# A minibinder against a Streptomyces glyoxalase

The starting design is a 72-residue minibinder whose strands lie against a glyoxalase from an unclassified Streptomyces.

Target sequence, possibly one domain of the protein: MFVTLDDIRLTAPAGCGATLRTFYAELLGMREVTGPPVLAVRGGCWLTGEHGSAQLHLGIETPGPGTRTHPALRVRDIDALADRLRSHRAPVVWDDKHPGERRFYSLDPAGNRLEFLTPTD

Starting binder sequence: GRMIEKRSLEEARRALEEFRAERVKAYSWGINLVIEAVRGRDSITLVIPYPTLAEAQRGAREMQRYIRRRAQ

Co-folded model of the target and the binder:
């Protein structure tokens, strides 16, 4: 039995769309894509990384999200990303408790927790 | 370091006092109030999400005022 990840949905309050698109497309370098036509009428934004291997869906939700789950995104140059995020005032909190990997946490402007990581081989 | 969500400014102030923070910086990031605190080599980052940008900015100004008073 094989299970594959299809996509992860993150939430945002109304009015954050342009800021979130700037964060994910420009700061993180993800590519905005058109969602399936039937879903496109619901609004939001679909994003993918290199080669289309992971997809994020930013959906408009009512206020008050309190999820503890978060996406983990692999980064080729984690130091360069951390520097870019800090220069734009995004928080960067390094987690050095995982031997064999370098990782840090950040937030998108809507408060969704994000984790970035790379192997240290 | 650790990133810890708090529900209110009161909870954040309590966490800063329990941490015995030596340096504290607060600012808004989107709808979030972000509070970075350092004690020696240790650090924590507190996050308070708000419903709107304006509320996060107001929360940041209030926390900055508290930080200034705390330093006196």
């Amino acid at each position: 039995m094989f299970v594959t990840l299809d996509d992860i949905r993150l939430t945002a309050p109304a009015g954050c769309g342009a800021t979130l698109r700037t964060f994910y497309a420009e700061l993180l370098g993800m590519r905005e894509v058109t969602g399936p036509p039937v879903l496109a009428v619901r609004g939001g934004c679909w994003l993918t990384g290199e080669h289309g291997s992971a997809q994020l869906h930013l959906g408009i939700e009512t206020p008050g999200p309190g999820t503890r789950t978060h996406p983990a995104l692999r980064v080729r140059d984690i130091d360069a990303l951390a520097d870019r995020l800090r220069s734009h005032r995004a928080p960067v909190v390094w987690d050095d408790k995982h031997p064999g990997e370098r990782r840090f946490y950040s937030l998108d402007p809507a408060g969704n927790r994000l984790e970035f990581l790379t192997p240290t081989d | 370091g650790r990133m810890i969500e708090k529900r209110s400014l009161e909870e954040a102030r309590r966490a800063l006092e329990e941490f015995r923070a030596e340096r504290v910086k607060a600012y808004s990031w989107g709808i979030n109030l972000v509070i970075e605190a350092v004690r020696g080599r240790d650090s924590i980052t507190l996050v308070i999400p708000y419903p709107t940008l304006a509320e996060a900015q107001r929360g940041a100004r209030e926390m900055q005022r508290y930080i200034r008073r705390r330093a006196q």

The binder's Met3, on strand 1, packs against the target's Pro91, Val93 and Tyr105 to Leu107, and forms a backbone hydrogen bond with its Arg113. On strand 2, the binder's Tyr27 rests on target Arg89, while Trp29 lies among target Phe23, Arg89 to Pro91 and Leu107 to Pro109. The binder's Ile31 and Asn32 follow the target loop around Pro109.

All structures and binding outcomes here are computed, not measured. Each trial mutates the binder, starting from the running best.

## Strand 1 and the turn into strand 3

Q: With leucine in place of Gly1 and histidine in place of Asn32, does the binder still hold onto the target as well?

A: Yes, about as well in the prediction, and neither mutation is kept. His32 packs on target Leu107 and Gly111 but gives up asparagine's hydrogen bonds to the backbone of Asp108 and Pro109. Leu1 finds no steady partner. The contacts do not explain why the lost bonds cost so little.

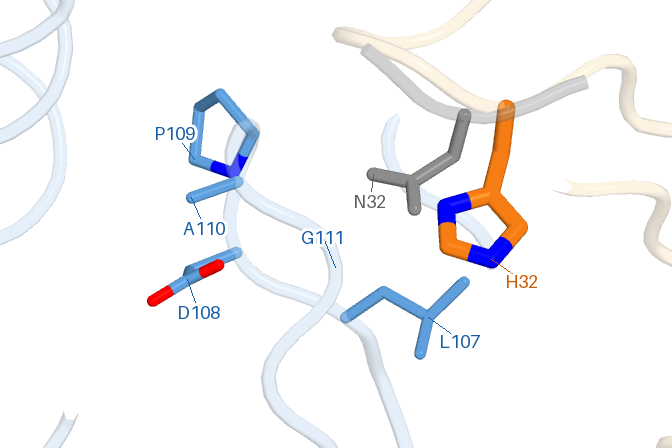
Histidine in place of Asn32 beside target Leu107 to Gly111, with the old side chain gray, the new one orange and target residues blue. Throughout, dashed lines are the polar contacts of just the one model drawn; the description keeps to bonds found in a majority of the models.

Q: True or false: alanine in place of Gly30, with leucine in place of Val34, would outperform the running best.

A: False, it is predicted to do far worse, with no reliable placement on the target. Gly30 only grazes target Pro109, and Val34 packs on target Pro91. The turn may need glycine's flexibility, or leucine may crowd the proline; the trial cannot separate these possibilities.

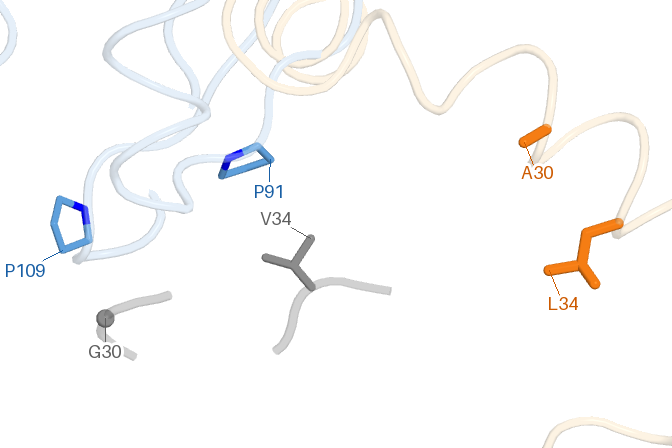
Alanine in place of Gly30 and leucine in place of Val34, overlaid on the earlier pose near target Pro109 and Pro91.

Q: With alanine in place of Gly1 and leucine in place of Met3, how well does this binder bind?

A: Probably about as well as before, so the starting design stays. Position 1 still just brushes the target. Leu3 keeps target Val93, Leu107 and the bond to Arg113, but loses Pro91, Tyr105 and Ser106. The retained contacts may be the ones that matter most.

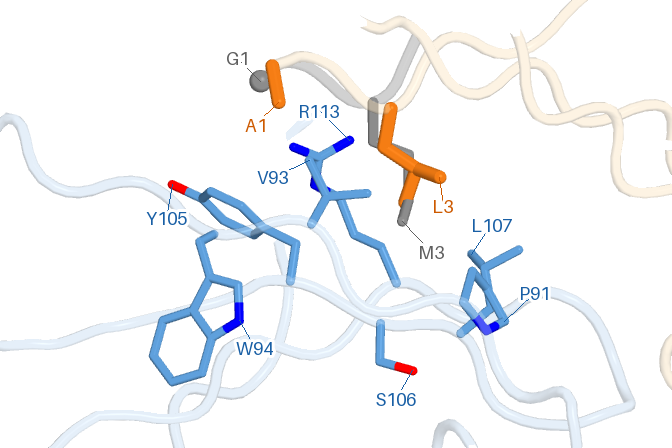
Leucine in place of Met3 and alanine in place of Gly1, near target Val93, Trp94, Leu107 and Arg113.

## Strand 2, its loop and strand 4

Q: Should I prioritize tyrosine in place of Trp29, with valine in place of Pro49?

A: Yes, predicted binding rises, and this becomes the running best. Tyr29 loses target Phe23 and the hydrogen bond to Asp108, but keeps the remaining packing and the bond to Leu107's backbone. Val49 reaches target Gly111, where proline had no steady contact. The binder's Tyr27 and Asn32 gain bonds to the backbone of target Arg89 and Gly111, respectively. The smaller ring may seat better, though either mutation could be responsible.

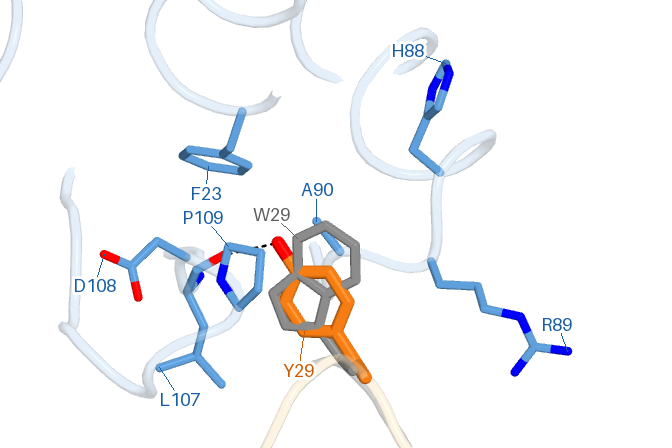
Tyrosine in place of Trp29 among target Phe23, Arg89, Ala90 and Leu107 to Pro109.

Q: Does arginine in place of Val49 make the binder stickier?

A: No, it is modelled as about equally sticky, and valine stays. Arginine trades packing on target Gly111 for a hydrogen bond to the backbone of target Gly64, while the binder's Asn32 loses its bond to Gly111. The exchange appears roughly even.

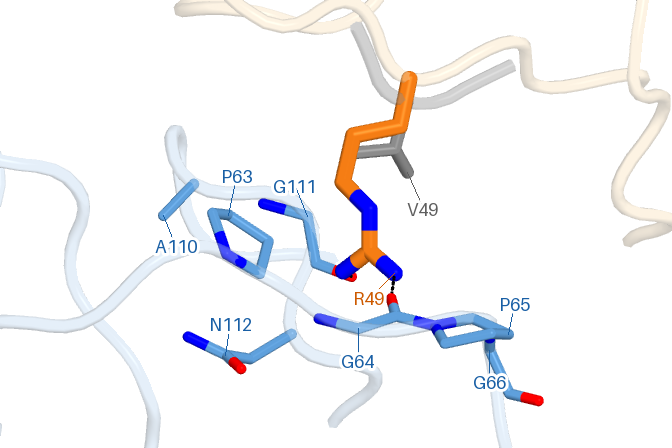
Arginine in place of Val49 near target Gly64 and Gly111.

Q: With proline in place of Glu5 and tryptophan in place of Ile31, does the binder hold on as well as before?

A: Yes, and better in the prediction, so both are carried forward. Pro5 packs on target Gly66, which glutamate hardly reached. Trp31 keeps the backbone bond to target Pro109 and the contact with Ala110, and spreads onto Pro13, Cys16 and Pro63. A broad ring plausibly suits this largely nonpolar patch, but its share of the gain is unknown.

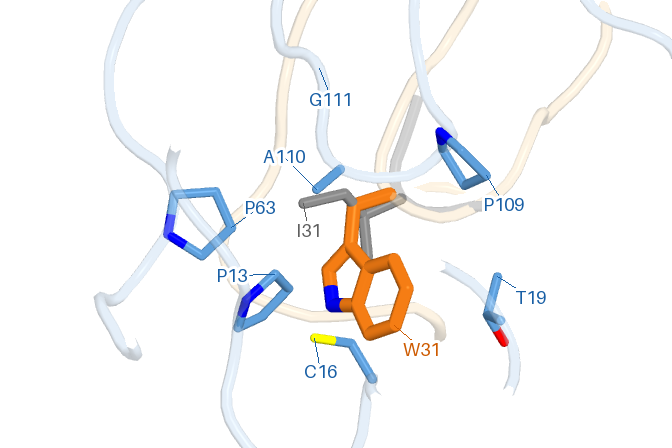
Tryptophan in place of Ile31 among target Pro13, Cys16, Pro63, Pro109 and Ala110.

Q: True or false: phenylalanine in place of Tyr29, with aspartate in place of Glu36, would beat the running best.

A: False, it is expected to underperform. Phe29 keeps the packing and adds target Phe23, but has no hydroxyl to bond with Leu107's backbone. Asp36 loses a faint contact with target Pro91. The missing bond is a likely cause, although the shorter acid may contribute.

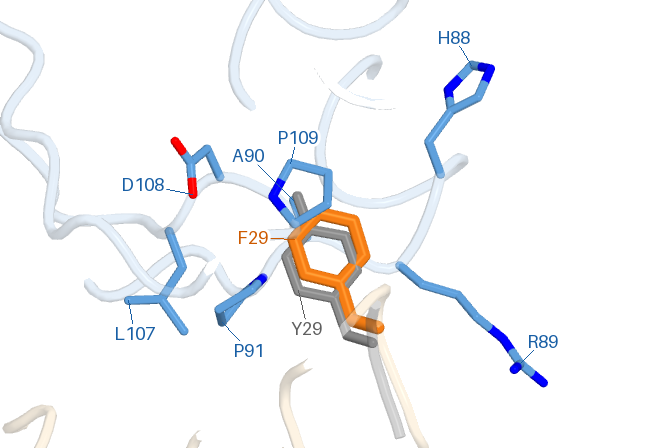
Phenylalanine in place of Tyr29 between target Arg89 to Pro91 and Leu107 to Pro109.

Q: With arginine in place of Ser28, how well does the binder bind?

A: Probably about as well as before, and serine stays. Both residues hydrogen-bond to target Arg89 through their backbone, which may be why the side chain makes little difference.

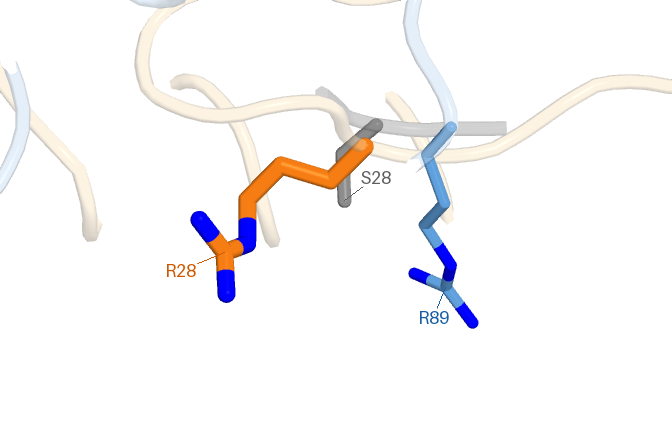
Arginine in place of Ser28 beside target Arg89.

Q: Should I prioritize isoleucine in place of Tyr29?

A: No, predicted binding falls sharply, and the binder has no dependable pose. Tyrosine fills the space between target Arg89 to Pro91 and Leu107 to Pro109. Short, branched isoleucine probably cannot span it, and its side chain offers no hydrogen bond.

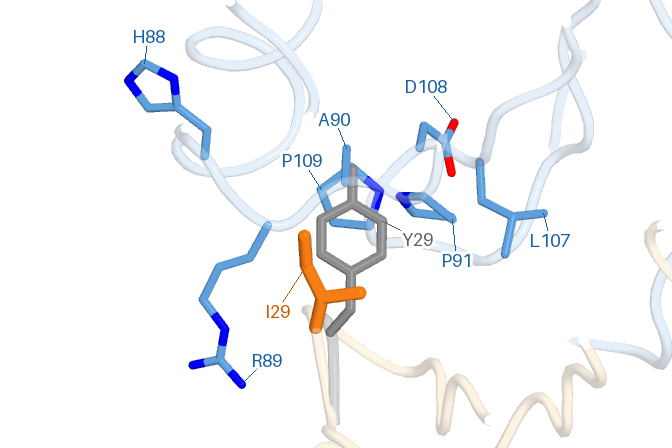
Isoleucine in place of Tyr29, shown with target Arg89 to Pro91 and Leu107 to Pro109.

Q: Does methionine in place of Asn32, with threonine in place of Val49, make the binder stickier?

A: No, it is computed to be much less sticky. Met32 packs against the target loop but cannot reproduce asparagine's bonds to the backbone of Asp108, Pro109 and Gly111. Thr49 shifts from target Gly111 to Pro63 and Gly64, and the binder's Met3 loses its bond to target Arg113. Since histidine was tolerated at 32 earlier, lost bonds alone may not explain the drop.

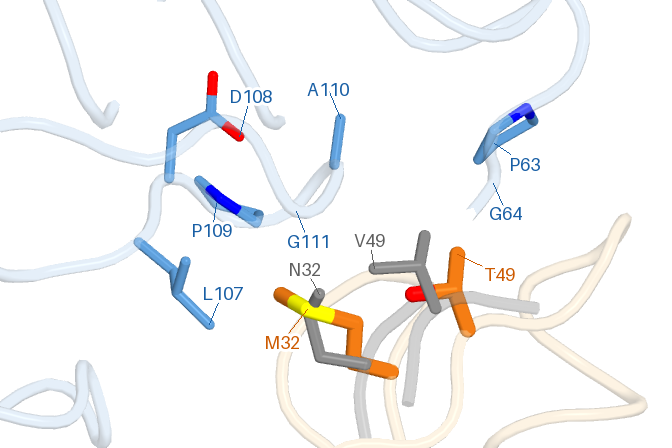
Methionine in place of Asn32 and threonine in place of Val49, near target Pro63, Gly64 and Leu107 to Gly111.

## The binder's N-terminal stretch and the central contacts

Q: With glutamate in place of Arg2, does the binder still hold on as well?

A: Yes, it is predicted to hold on better, and it becomes the running best. Arg2 merely skims target Val93, whereas Glu2 forms a salt bridge with target Arg68. As this is the only mutation, pairing opposite charges is the likely explanation.

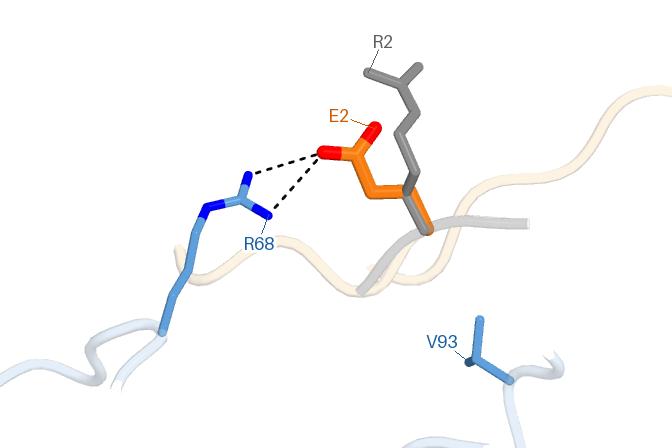
Glutamate in place of Arg2 with target Arg68 and Val93.

Q: True or false: methionine in place of Ile4, with lysine in place of Pro51, would outperform the running best.

A: False, the prediction puts it far behind. Both positions have only glancing contacts, Ile4 with target Arg68 and Pro51 with target Thr62 and Pro63, and these mostly fade. The binder's Met3 loses its bond to target Arg113, and Pro5 leaves target Gly66 and Thr67. This suggests an indirect disturbance of strand 1.

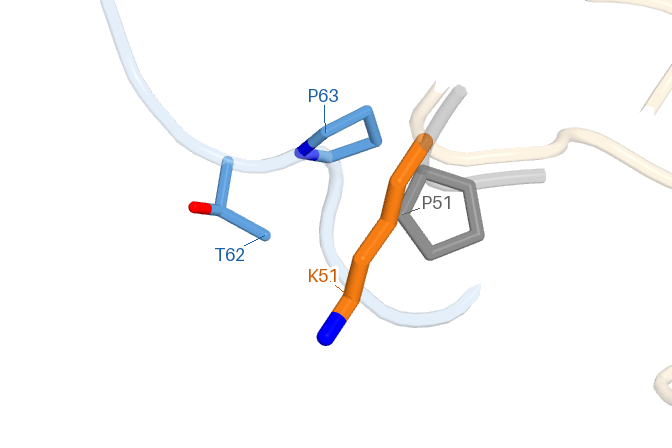
Lysine in place of Pro51 near target Thr62 and Pro63.

Q: With asparagine in place of Tyr27, how well does the binder bind?

A: Probably far less well than before. Tyrosine lies against target Arg89, a favorable pairing of ring and arginine, while asparagine scarcely reaches it. The salt bridges from binder Glu2 to target Arg68 and binder Glu36 to target Arg86 also vanish, so the ring may steady the whole pose.

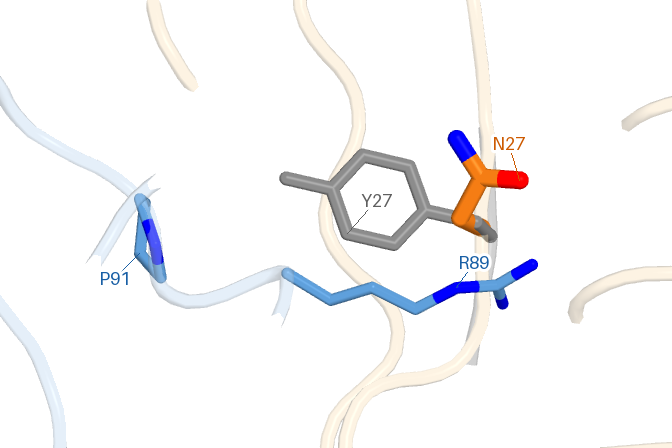
Asparagine in place of Tyr27 near target Arg89 and Pro91.

Q: Should I prioritize isoleucine in place of Arg7, with aspartate in place of Asn32?

A: No, predicted binding drops steeply, and no convincing pose emerges. In the running best, Arg7 packs on target Pro65 and Asn32 bonds to the target's loop backbone. Aspartate cannot donate hydrogen bonds as asparagine does and would bring negative charge near backbone carbonyls. That is a plausible cause, but losing Arg7 may also matter.

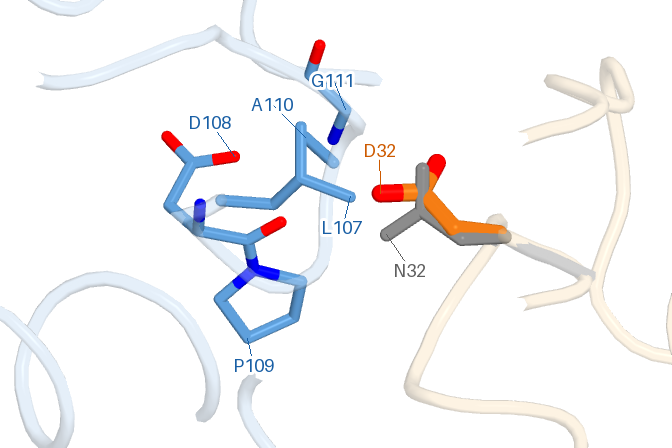
Aspartate in place of Asn32, overlaid on the earlier pose beside target Leu107 to Gly111.

Q: Does isoleucine in place of Gly1, with serine in place of Pro5, make the binder stickier?

A: No, it is predicted to be less sticky. Ile1 touches target Val93 and Trp94 as lightly as glycine does, while Ser5 loses proline's packing on target Gly66 and Thr67. Position 1 has tolerated other changes, making the lost proline the likelier cause.

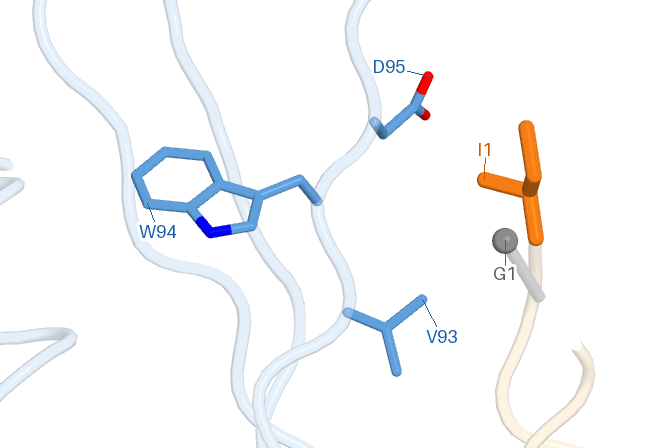
Isoleucine in place of Gly1 near target Val93, Trp94 and Asp95.

Q: With isoleucine in place of Glu2 and phenylalanine in place of Tyr27, does the binder hold on as well?

A: No, it holds on less well in the prediction. Phe27 still packs on target Arg89, but uncharged Ile2 cannot form the salt bridge with target Arg68. That loss probably matters, though a role for tyrosine's hydroxyl is not excluded.

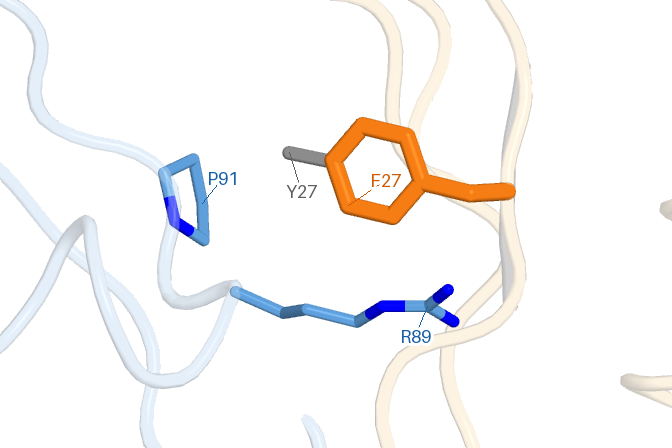
Phenylalanine in place of Tyr27 beside target Arg89 and Pro91.

## Strands 2 to 4 and the second helix

Q: True or false: arginine in place of both Ser28 and Val38 would outperform the running best.

A: False, the two are expected roughly to tie, and neither mutation is kept. Arg28 makes a backbone bond to target Arg89, which serine here only grazes, and position 38 stays clear of the target. The bridge from binder Glu36 to target Arg86 disappears without evident net cost.

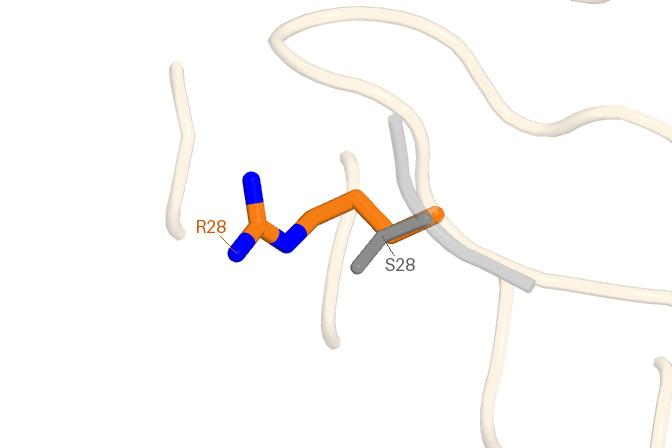
Arginine in place of Ser28, with no target residue near enough to draw.

Q: With leucine in place of Ala60, how well does the binder bind?

A: Probably about as well as before, so alanine stays. Neither side chain at this second-helix position makes steady contact with the target.

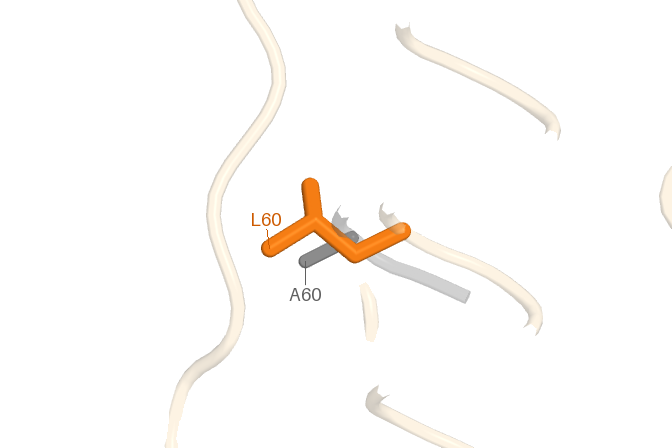
Leucine in place of Ala60, with no target residue within drawing range.

Q: Should I prioritize threonine in place of Ser43?

A: There is no particular reason to, as predicted binding is essentially unchanged, and serine stays. Neither residue on strand 4 engages the target, so the extra methyl group has no evident partner there.

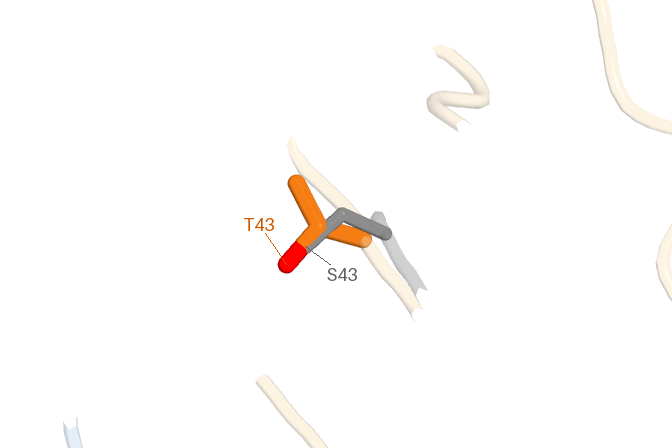
Threonine in place of Ser43, with no target residue close enough to show.

## What the target wants from a binder

The best design overall carries Glu2, Pro5, Tyr29, Trp31 and Val49. It is predicted to bind far better than the start, with a confidently modelled interface.

Final binder sequence: GEMIPKRSLEEARRALEEFRAERVKAYSYGWNLVIEAVRGRDSITLVIVYPTLAEAQRGAREMQRYIRRRAQ

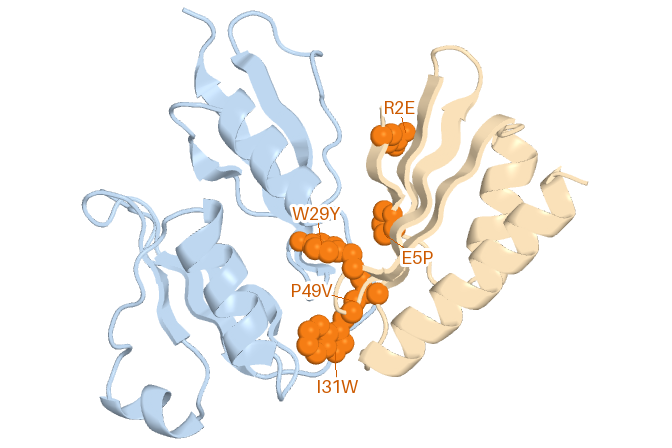
The final complex, with the target pale blue, the binder pale orange and side chains that differ from the start as orange spheres.

The predictions favor an aromatic ring at binder position 29, preferably tyrosine, whose hydroxyl can reach the backbone of target Leu107. They also favor a ring at 27 against target Arg89, and glutamate at 2 facing target Arg68. Tryptophan at 31 over target Pro13, Cys16 and Ala110, and proline at 5 against target Gly66 and Thr67, are favored as a pair. Asparagine at 32 suits the backbone of the target's Asp108 to Gly111 loop, while methionine or leucine at 3 covers target Val93 and Leu107.

The predictions argue most directly against isoleucine at binder position 29 and asparagine at 27. Methionine or aspartate at 32, and changes to Gly30, Val34, Ile4, Pro51 or Arg7, warrant caution, although each was tested only alongside another mutation. The substitutions tried at 28, 38, 43 and 60 offer no predicted gain.